# Antibody recognition of a cytidine and deoxycytidylate deaminase domain containing protein

The target was a cytidine and deoxycytidylate deaminase domain containing protein, or possibly one domain of it: MCQQHISAFVYDKRGRLLSSGQNSYIKTHPLQARIAAEVGEPHKVFLHAEVAALVKCDWDKAHRILVTRYNKQGKPLLAKPCKVCHQIIGMTNIKIVEHT

The starting antibody Fv, numbered sequentially along each chain, was: VH: EVQLVQSGAEVKKPGASVKVSCKASGYTFTDDVIHWVRQAPGQGLEWMGRIDPDDGETNYAQKFQGRVTMTRDTSISTAYMELSRLRSDDTAVYYCARSPLDYWGQGTLVTVSS VL: QSVLTQPPSVSEAPRQRVTISCSGSSSFMDESQVHWYQQLPGKAPKLLIYYDDQRAAGVSDRFSGSKSGTSASLAISGLQSEDEADYYCAASYIGSKGYVFGGGTKLTVL

Modelled complex:
């Protein structure tokens, strides 16, 4: 079984780190579950890195989010936020979304 | 030192409008959202709305939608809140505060009486 | 009818510990960050705790916050006479970009 290891980093307008988070195949979050149902993907209840970071920061100060994924050799892999995370990011003041 | 300094007290008649100013200093004005919160005499705090001074984007509490307008002038680091069609139950102290409501202005008393 | 409910008053003796509760529905609390403010008579509110449990700069470690389920709490240990004030919880709800305040709690130090 190959599990993804994704990290998210949230920054303010000055580039200061506000929070970070990692995905989980064990933990859930009610916000993620609710939005997953709204976008027609109710099975996506496990915690995404973006949600883990966003629930721990000031949503007004949040300006930029970086979502990363790397293989064991340090090579970047695709980590584009899914439909659930795109909607949740849109509920914040974030203006810039970046990913590997 | 971060400071938010508000305009002075106002006395208004029902039906009038009031515009309260909030001048920021000690930080980069466009970095942080400004919120407006009011407190009627002897009552609790009530959130009215916010403005992002960077792009001017606003969000208002439903109760004030259609009566409140929040603006800013970045050249003088000043936010404004205008409340129209005043009525007696709008009598309150009006505060501006920086996100996450960590610094507050001194408050502006607006008295609405006939 | 407040979205956030606080007791109207609490009291406790000097040097003791008091907690102030802040309750809301589980659906609201699960999608919110809770903050705590102290308001002295005639003054603007002062931030004590943000994001449920983070102490603001310059705030004594006698103040602490927590959130669990439908409830958040502000704890004040080592009570002093200068702690007599009104205390407000507030919640920032994702998506609204705004705040909801509890009704406030008057703390008396007897």
């Amino acid at each position: 079984m190959c599990q993804q290891h994704i990290s998210a980093f949230v920054y303010d307008k000055r580039g200061r780190l506000l929070s970070s988070g990692q995905n989980s195949y064990i933990k859930t979050h009610p916000l993620q579950a609710r939005i997953a149902a709204e976008v027609g993907e109710p099975h996506k209840v496990f915690l995404h890195a973006e949600v883990a970071a966003l629930v721990k920061c000031d949503w007004d100060k949040a300006h930029r989010i970086l979502v990363t994924r790397y293989n064991k050799q340090g090579k970047p892999l695709l980590a584009k936020p899914c439909k659930v995370c795109h909607q949740i990011i849109g509920m914040t003041n974030i203006k810039i979304v970046e990913h590997t | 030192e971060v400071q938010l300094v508000q305009s002075g007290a106002e006395v208004k008649k029902p039906g009038a409008s009031v515009k309260v100013s909030c001048k920021a200093s000690g930080y980069t004005f466009t970095d942080d959202v400004i919120h407006w919160v009011r407190q009627a005499p002897g009552q609790g705090l009530e959130w009215m709305g916010r403005i992002d001074p960077d792009d001017g984007e606003t969000n208002y509490a439903q109760k004030f939608q259609g009566r409140v307008t929040m603006t800013r002038d970045t050249s003088i680091s000043t936010a404004y809140m205008e409340l129209s069609r005043l009525r007696s139950d709008d009598t309150a102290v009006y505060y501006c505060a920086r996100s996450p409501l960590d610094y507050w202005g001194q408050g502006t008393l607006v008295t609405v009486s006939s | 009818q407040s979205v956030l409910t606080q007791p109207p008053s609490v009291s406790e003796a000097p040097r003791q510990r008091v907690t102030i509760s802040c309750s809301g529905s589980s659906s609201f609390m699960d999608e919110s960050q809770v903050h705590w403010y102290q308001q002295l008579p005639g003054k603007a509110p002062k931030l004590l705790i943000y994001y449920d449990d983070q102490r603001a700069a310059g705030v004594s470690d006698r103040f602490s916050g927590s959130k669990s389920g439908t409830s958040a709490s502000l704890a004040i240990s080592g009570l002093q006479s200068e702690d007599e004030a009104d205390y407000y919880c507030a919640a920032s709800y994702i998506g609204s970009k705004g705040y909801v305040f509890g009704g406030g709690t008057k703390l008396t130090v007897l």

All structures and binding effects here were computed rather than measured, so experiments might show something different.

## The CDR3 loops near target Asp60

The first trial changed heavy-chain Ser99 to Asp and light-chain Lys97 to Ser, and the variant ranked far lower than the starting design, which remained the baseline. Ser99 had hydrogen-bonded to target Asp60, while Lys97 had only grazed target Asp60, Met91 and Thr92. The variant could not be placed reliably on the target. Repulsion between the new Asp99 and target Asp60 was a plausible cause, but the two mutations were not separated.

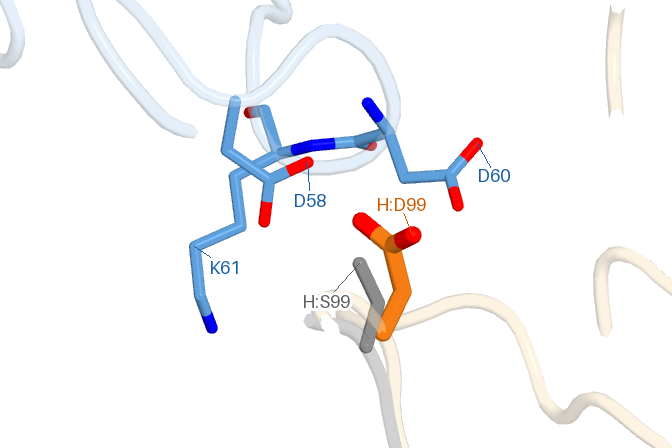
Heavy-chain Ser99 to Asp, laid onto the earlier design's pose near target Asp58, Asp60 and Lys61, with the old side chain gray, the new one orange and target residues blue. Only one of the repeated predictions is pictured each time, with dashes for its possible hydrogen bonds; the text goes by what most predictions agree on, which may be fewer bonds.

## The CDR1 loops beside target Arg34 and Lys13

Light-chain Ser27 to Arg left computed binding about the same. The serine in CDR-L1 had made no lasting contact, whereas the arginine lay against the helical target residue Arg34, bringing like charges together. Light-chain Tyr51 also lost a hydrogen bond to target Asp58. The gains and costs may have cancelled, and the mutation was not kept in this trial.

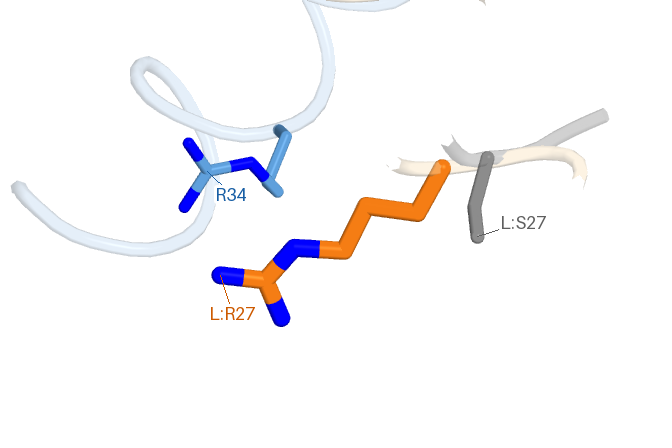
Light-chain Ser27 to Arg, shown with target Arg34.

With heavy-chain Thr30 changed to Leu, the design ranked level with the baseline. This CDR-H1 position hydrogen-bonded to target Lys13 through its backbone both before and after, which probably explained why the side chain mattered so little.

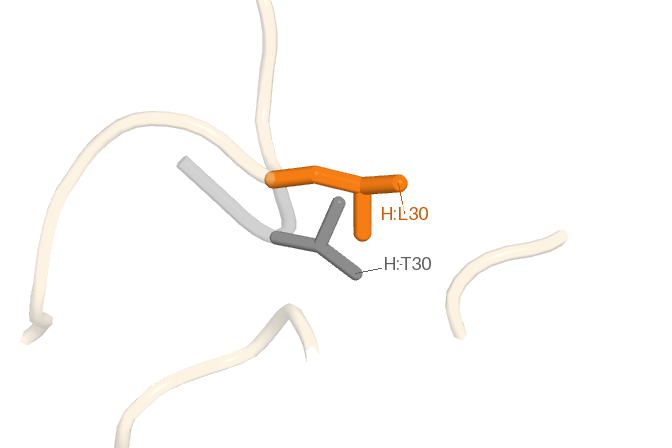
Heavy-chain Thr30 to Leu, with no target residue close enough to be drawn.

## CDR-H2 and CDR-L3 around target Lys95 and Met91

Heavy-chain Asp55 to Pro made no real difference to the ranking. The aspartate's salt bridge to target Lys95 disappeared, and proline offered no persistent contact in its place. Nearby, heavy-chain Asp54 traded its salt bridge with target Lys13 for a backbone hydrogen bond, and heavy-chain Asp52 lost its bond to target Asn93. These CDR-H2 interactions appeared dispensable.

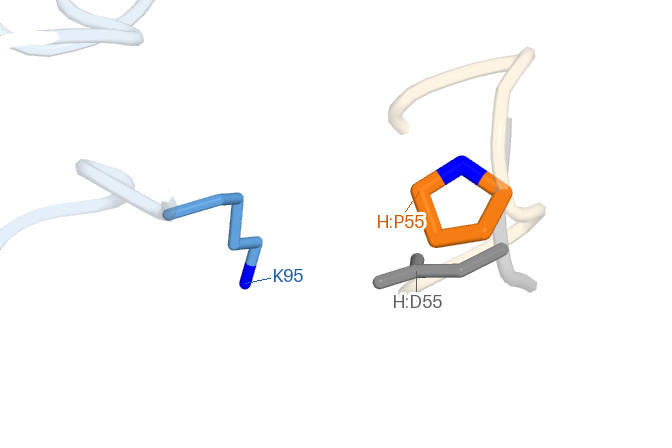
Heavy-chain Asp55 to Pro, shown with target Lys95.

The next trial combined heavy-chain Glu57 to Asn with light-chain Gly95 to Trp, and it scored below the baseline. Gly95 had only brushed target Met91, while the tryptophan spread across target Leu31, Arg34 and Met91. However, both Glu57 and heavy-chain Asp55 lost their salt bridges to target Lys95, and light-chain Glu31 no longer rested against target Arg34. The added aromatic surface evidently did not offset the costs, although neither mutation could be blamed alone.

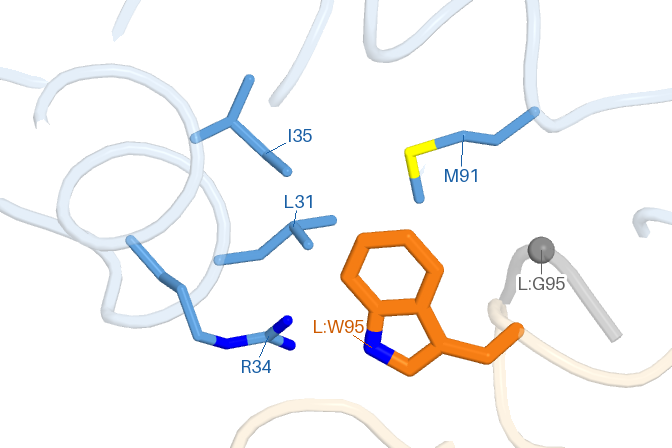
Light-chain Gly95 to Trp, shown with target Leu31, Arg34, Ile35 and Met91.

Light-chain Tyr93 to Leu was predicted to bind more weakly. The tyrosine had made only glancing contact with target Arg34 and Trp59, and leucine made none consistently. The losses spread through the light chain: Gln33 left target Trp59, Ile94 left target Thr92, and Tyr51 lost a hydrogen bond to target Asp58. The shorter, branched side chain may have supported its neighbors less well.

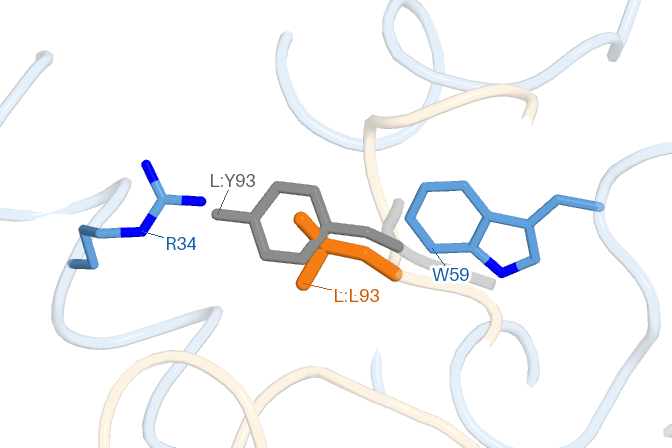
Light-chain Tyr93 to Leu, shown with target Arg34 and Trp59.

## The heavy chain along the Lys13–Arg14 loop

Computed binding held steady when heavy-chain Thr28 became Ser. Threonine had hydrogen-bonded to target Arg14, and serine, though it retained a hydroxyl, only skimmed that residue. Heavy-chain Pro100 gained contact with target Lys61, while heavy-chain Asp54 drew back from target Lys13. The Thr28 bond seemed to contribute little.

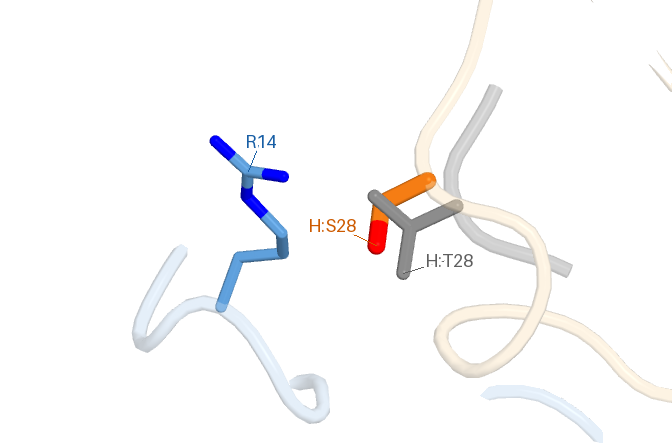
Heavy-chain Thr28 to Ser, shown with target Arg14.

Changing heavy-chain His35 to Gln together with heavy-chain Asp54 to Met gave a similar rank to the baseline. Gln35 did not reproduce the histidine's hydrogen bond to target Asp60. Met54 gave up a salt bridge with target Lys13 but lay along target Lys13, His63 and Lys95, as a flexible nonpolar side chain can along the hydrocarbon stems of lysines. Light-chain Tyr51 lost its bond to the backbone of target Asp58. Broader packing may have compensated for the polar losses, but the starting design was still the baseline.

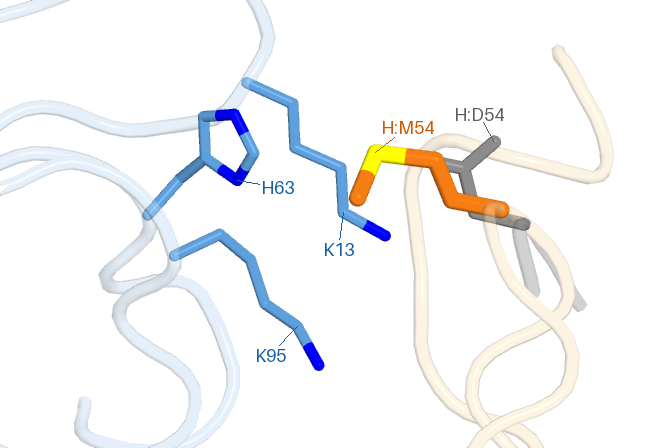
Heavy-chain Asp54 to Met, shown with target Lys13, His63 and Lys95.

## The CDR3 loops along target Asp58 and Asp60

Light-chain Lys97 to Pro ranked higher and became the new baseline. Like lysine, proline made only marginal contact with target Asp60, and the main changes appeared in the heavy chain. There, Asp31 gained a salt bridge to target Arg16 while losing its packing against Arg14. Thr30 switched its hydrogen bond from target Lys13 to Arg14, and His35 lost its bond to target Asp60. Proline restricts the backbone, so it may have shaped CDR-L3 in a way that let the whole antibody sit differently.

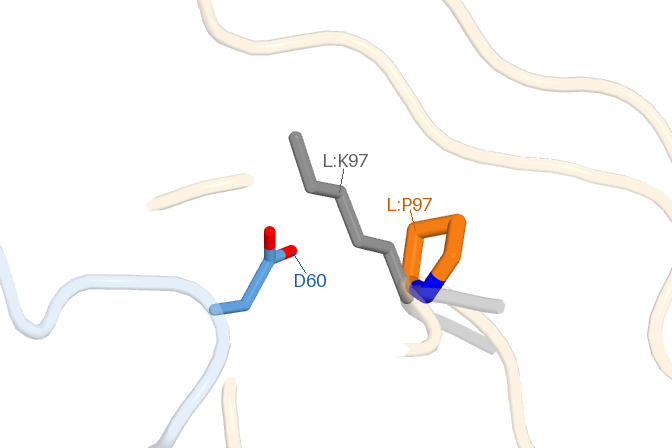
Light-chain Lys97 to Pro near target Asp60, with the old binder laid onto the new pose.

On this baseline, heavy-chain Ser99 to Asn sent computed binding sharply down. Ser99 now hydrogen-bonded to target Asp58, and asparagine did so too. The only contact lost was between light-chain Asp30 and target Arg34, which hardly explained so large a drop. Together with the earlier aspartate variant, the result suggested that this CDR-H3 position had little room for anything larger than serine.

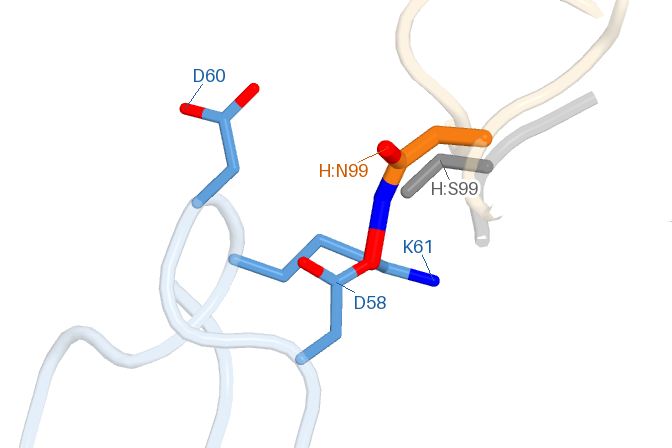
Heavy-chain Ser99 to Asn, shown with target Asp58, Asp60 and Lys61.

## The flanks at target Arg34 and Lys13

Light-chain Ser27 to Arg was tried again, now alongside light-chain Pro97, and it scored above the baseline and was carried forward. Serine had been at the edge of contact with target Arg34, and arginine settled against it. Despite their shared charge, arginines can associate through their flat guanidinium groups and hydrocarbon stems. The same mutation had been neutral before, so its value probably depended on the pose adopted with Pro97.

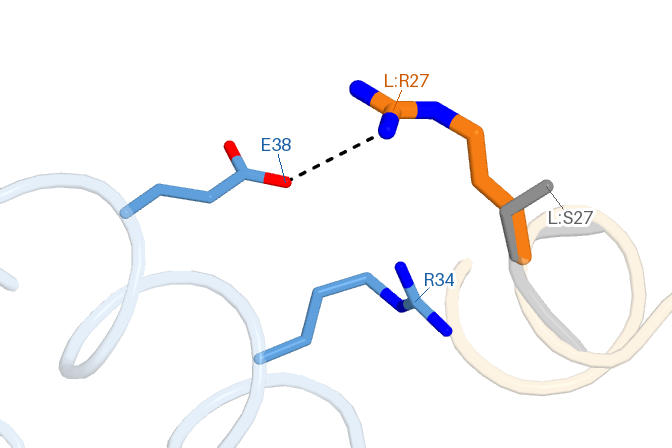
Light-chain Ser27 to Arg, shown with target Arg34 and Glu38.

Heavy-chain Asp55 to Tyr ranked neither better nor worse. In this baseline the aspartate formed a salt bridge with target Lys13, which the tyrosine scarcely reached. As with proline earlier, removing the charge had no clear cost, perhaps because an exposed ion pair competes with water and neighboring acidic residues remained available.

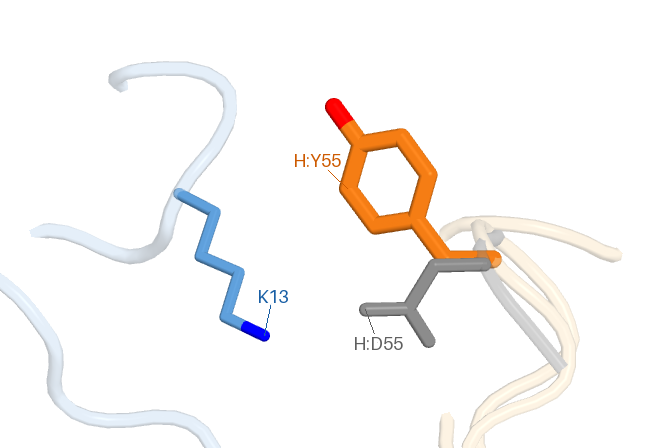
Heavy-chain Asp55 to Tyr, shown with target Lys13.

## The hydrophobic patch around target Trp59

Light-chain Ile94 to Leu was predicted to bind much more weakly. From CDR-L3, isoleucine had nestled against target Trp59, Met91 and Thr92. Leucine kept Trp59 and Met91 and reached target Leu31, but lost Thr92. Since the two side chains are equal in size and similarly nonpolar, the position of the branch was the likely difference.

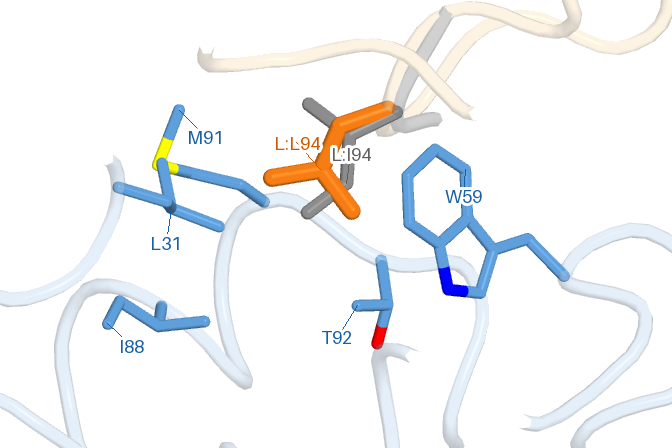
Light-chain Ile94 to Leu, shown with target Leu31, Trp59, Ile88, Met91 and Thr92.

Light-chain Ile94 to Val ranked far worse. Valine retained isoleucine's beta branch and its contacts with target Trp59 and Met91, but it was a carbon shorter and also missed target Thr92. Light-chain Ser26 and Asp30 lost interactions with target Arg34. A new salt bridge from light-chain Glu31 to that arginine and a restored bond from heavy-chain His35 to target Asp60 did not compensate. Length apparently mattered as well as branching.

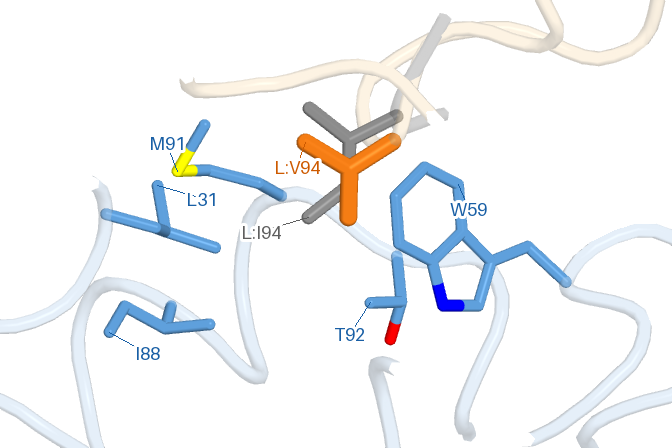
Light-chain Ile94 to Val, shown with target Leu31, Trp59, Ile88, Met91 and Thr92.

With light-chain Ile94 changed to Thr, the design scored far below the baseline, and the model found no dependable binding arrangement. Threonine resembles valine in shape and would have brought a hydroxyl into largely nonpolar surroundings. The series suggested that this patch required isoleucine's combination of reach, shape and hydrophobicity, and Ile94 stayed.

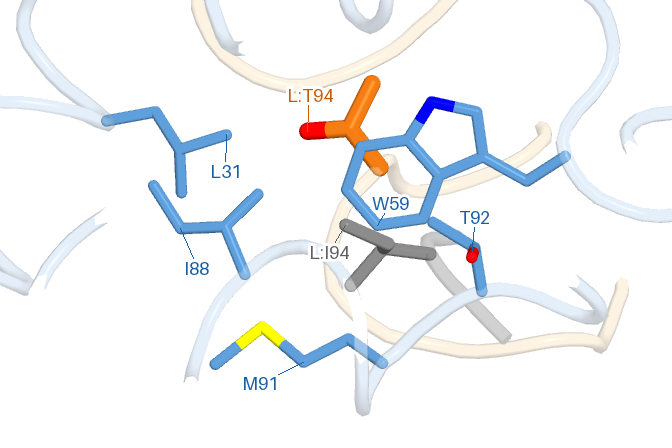
Light-chain Ile94 to Thr, shown with target Leu31, Trp59, Ile88, Met91 and Thr92.

## The Arg34 helix and the Asp58–Asp60 loop

Light-chain Arg27 to Lys, paired with light-chain Tyr93 to Arg, left the ranking essentially unchanged. Lys27 kept the contact with target Arg34 and formed a salt bridge with target Glu38, one helical turn away. Arg93 remained at the fringe of target Trp59, as tyrosine had, and light-chain Gly95 gained a backbone hydrogen bond with target Met91. Long side chains seemed tolerable at both positions, although opposing effects could have been hidden. Neither mutation was retained.

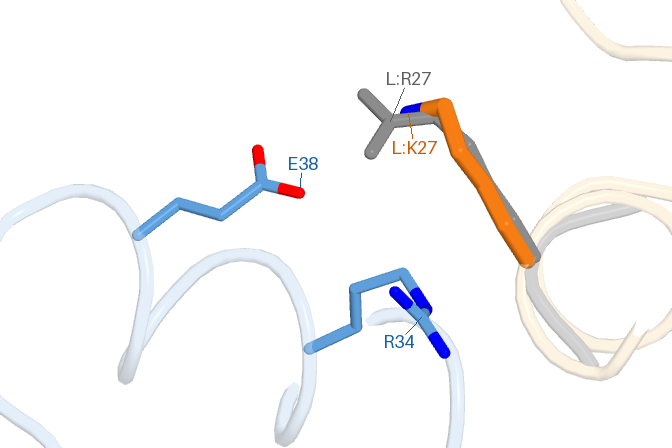
Light-chain Arg27 to Lys, shown with target Arg34 and Glu38.

Heavy-chain Pro100 to Glu scored on a par with the baseline and was set aside. Proline had made slight contact with target Asp58. Glutamate lay more fully against it but brought a like charge close, and heavy-chain Ser99 lost its hydrogen bond to the same aspartate. Added contact may have balanced these costs. The result also suggested that Ser99 was valued for more than its hydrogen bond.

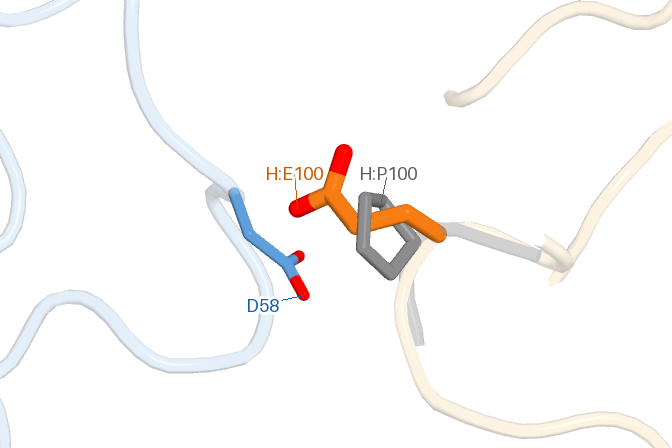
Heavy-chain Pro100 to Glu, shown with target Asp58.

Heavy-chain Arg50 to Asn and light-chain Glu31 to Leu together raised computed binding, and both entered the baseline. Light-chain Glu31 had touched target Arg34 and Met91 while sitting near the like-charged target Glu38. The leucine removed that charge and fitted against target Leu31, Arg34 and Ile35, a largely nonpolar helix face. Asn50 gave up the arginine's salt bridge to target Asp60, while heavy-chain His35 came to rest against that aspartate. Heavy-chain Asp54 also gained contact with target Arg14, and heavy-chain Glu57 formed a salt bridge with target Lys13. The leucine offered an attractive explanation, but neither mutation was tested alone.

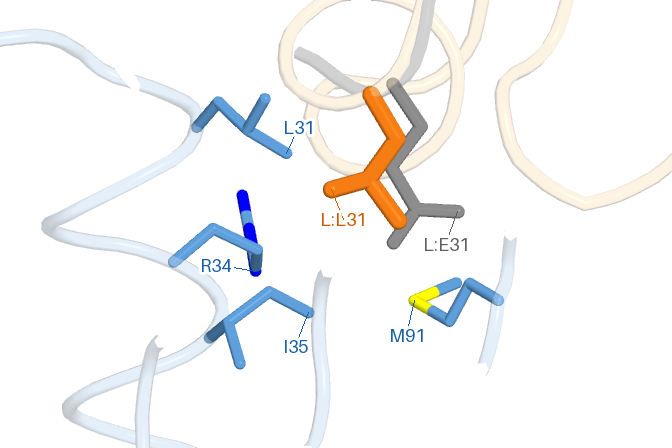
Light-chain Glu31 to Leu, shown with target Leu31, Arg34, Ile35 and Met91.

## The whole interface

The best design carried heavy-chain Arg50 to Asn and light-chain Ser27 to Arg, Glu31 to Leu and Lys97 to Pro. It ranked far higher than the start, and its interface was modelled with confidence.

Its sequence was: VH: EVQLVQSGAEVKKPGASVKVSCKASGYTFTDDVIHWVRQAPGQGLEWMGNIDPDDGETNYAQKFQGRVTMTRDTSISTAYMELSRLRSDDTAVYYCARSPLDYWGQGTLVTVSS VL: QSVLTQPPSVSEAPRQRVTISCSGSSRFMDLSQVHWYQQLPGKAPKLLIYYDDQRAAGVSDRFSGSKSGTSASLAISGLQSEDEADYYCAASYIGSPGYVFGGGTKLTVL

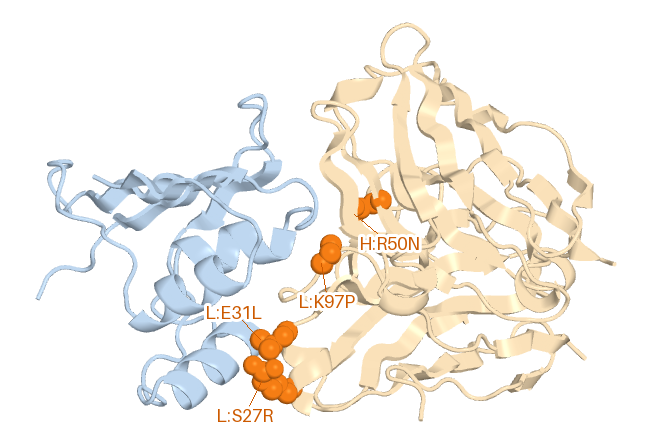
The whole final complex, with the target pale blue, the binder pale orange and the side chains that differ from the start as orange spheres.

The predictions favored a closely fitted nonpolar center, with isoleucine at light-chain position 94 against target Leu31, Trp59, Met91 and Thr92, and a small serine at heavy-chain position 99 beside target Asp58. Light-chain Gln33 and Tyr51 hydrogen-bonded to the backbone of the neighboring target segment from Val55 to Asp58, though neither was varied. Along the Arg34 helix, the preferred design placed a long basic side chain at light-chain position 27, which ultimately paired with target Glu38, and leucine at light-chain position 31, supported only in combination with heavy-chain Asn50. Proline at light-chain position 97 appeared to help indirectly.

On the other flank, heavy-chain Asp31, Asp32, Asp52, Asp55 and Glu57 complemented the target's basic patch of Lys13, Arg14, Arg16 and Lys61, although some individual salt bridges there were expendable. The predictions argued against even conservative replacements of light-chain Ile94, larger side chains at heavy-chain position 99, and leucine at light-chain position 93. They also disfavored light-chain Trp95 combined with heavy-chain Asn57. Overall, precise shape at the center counted for more than adding contacts at the edges.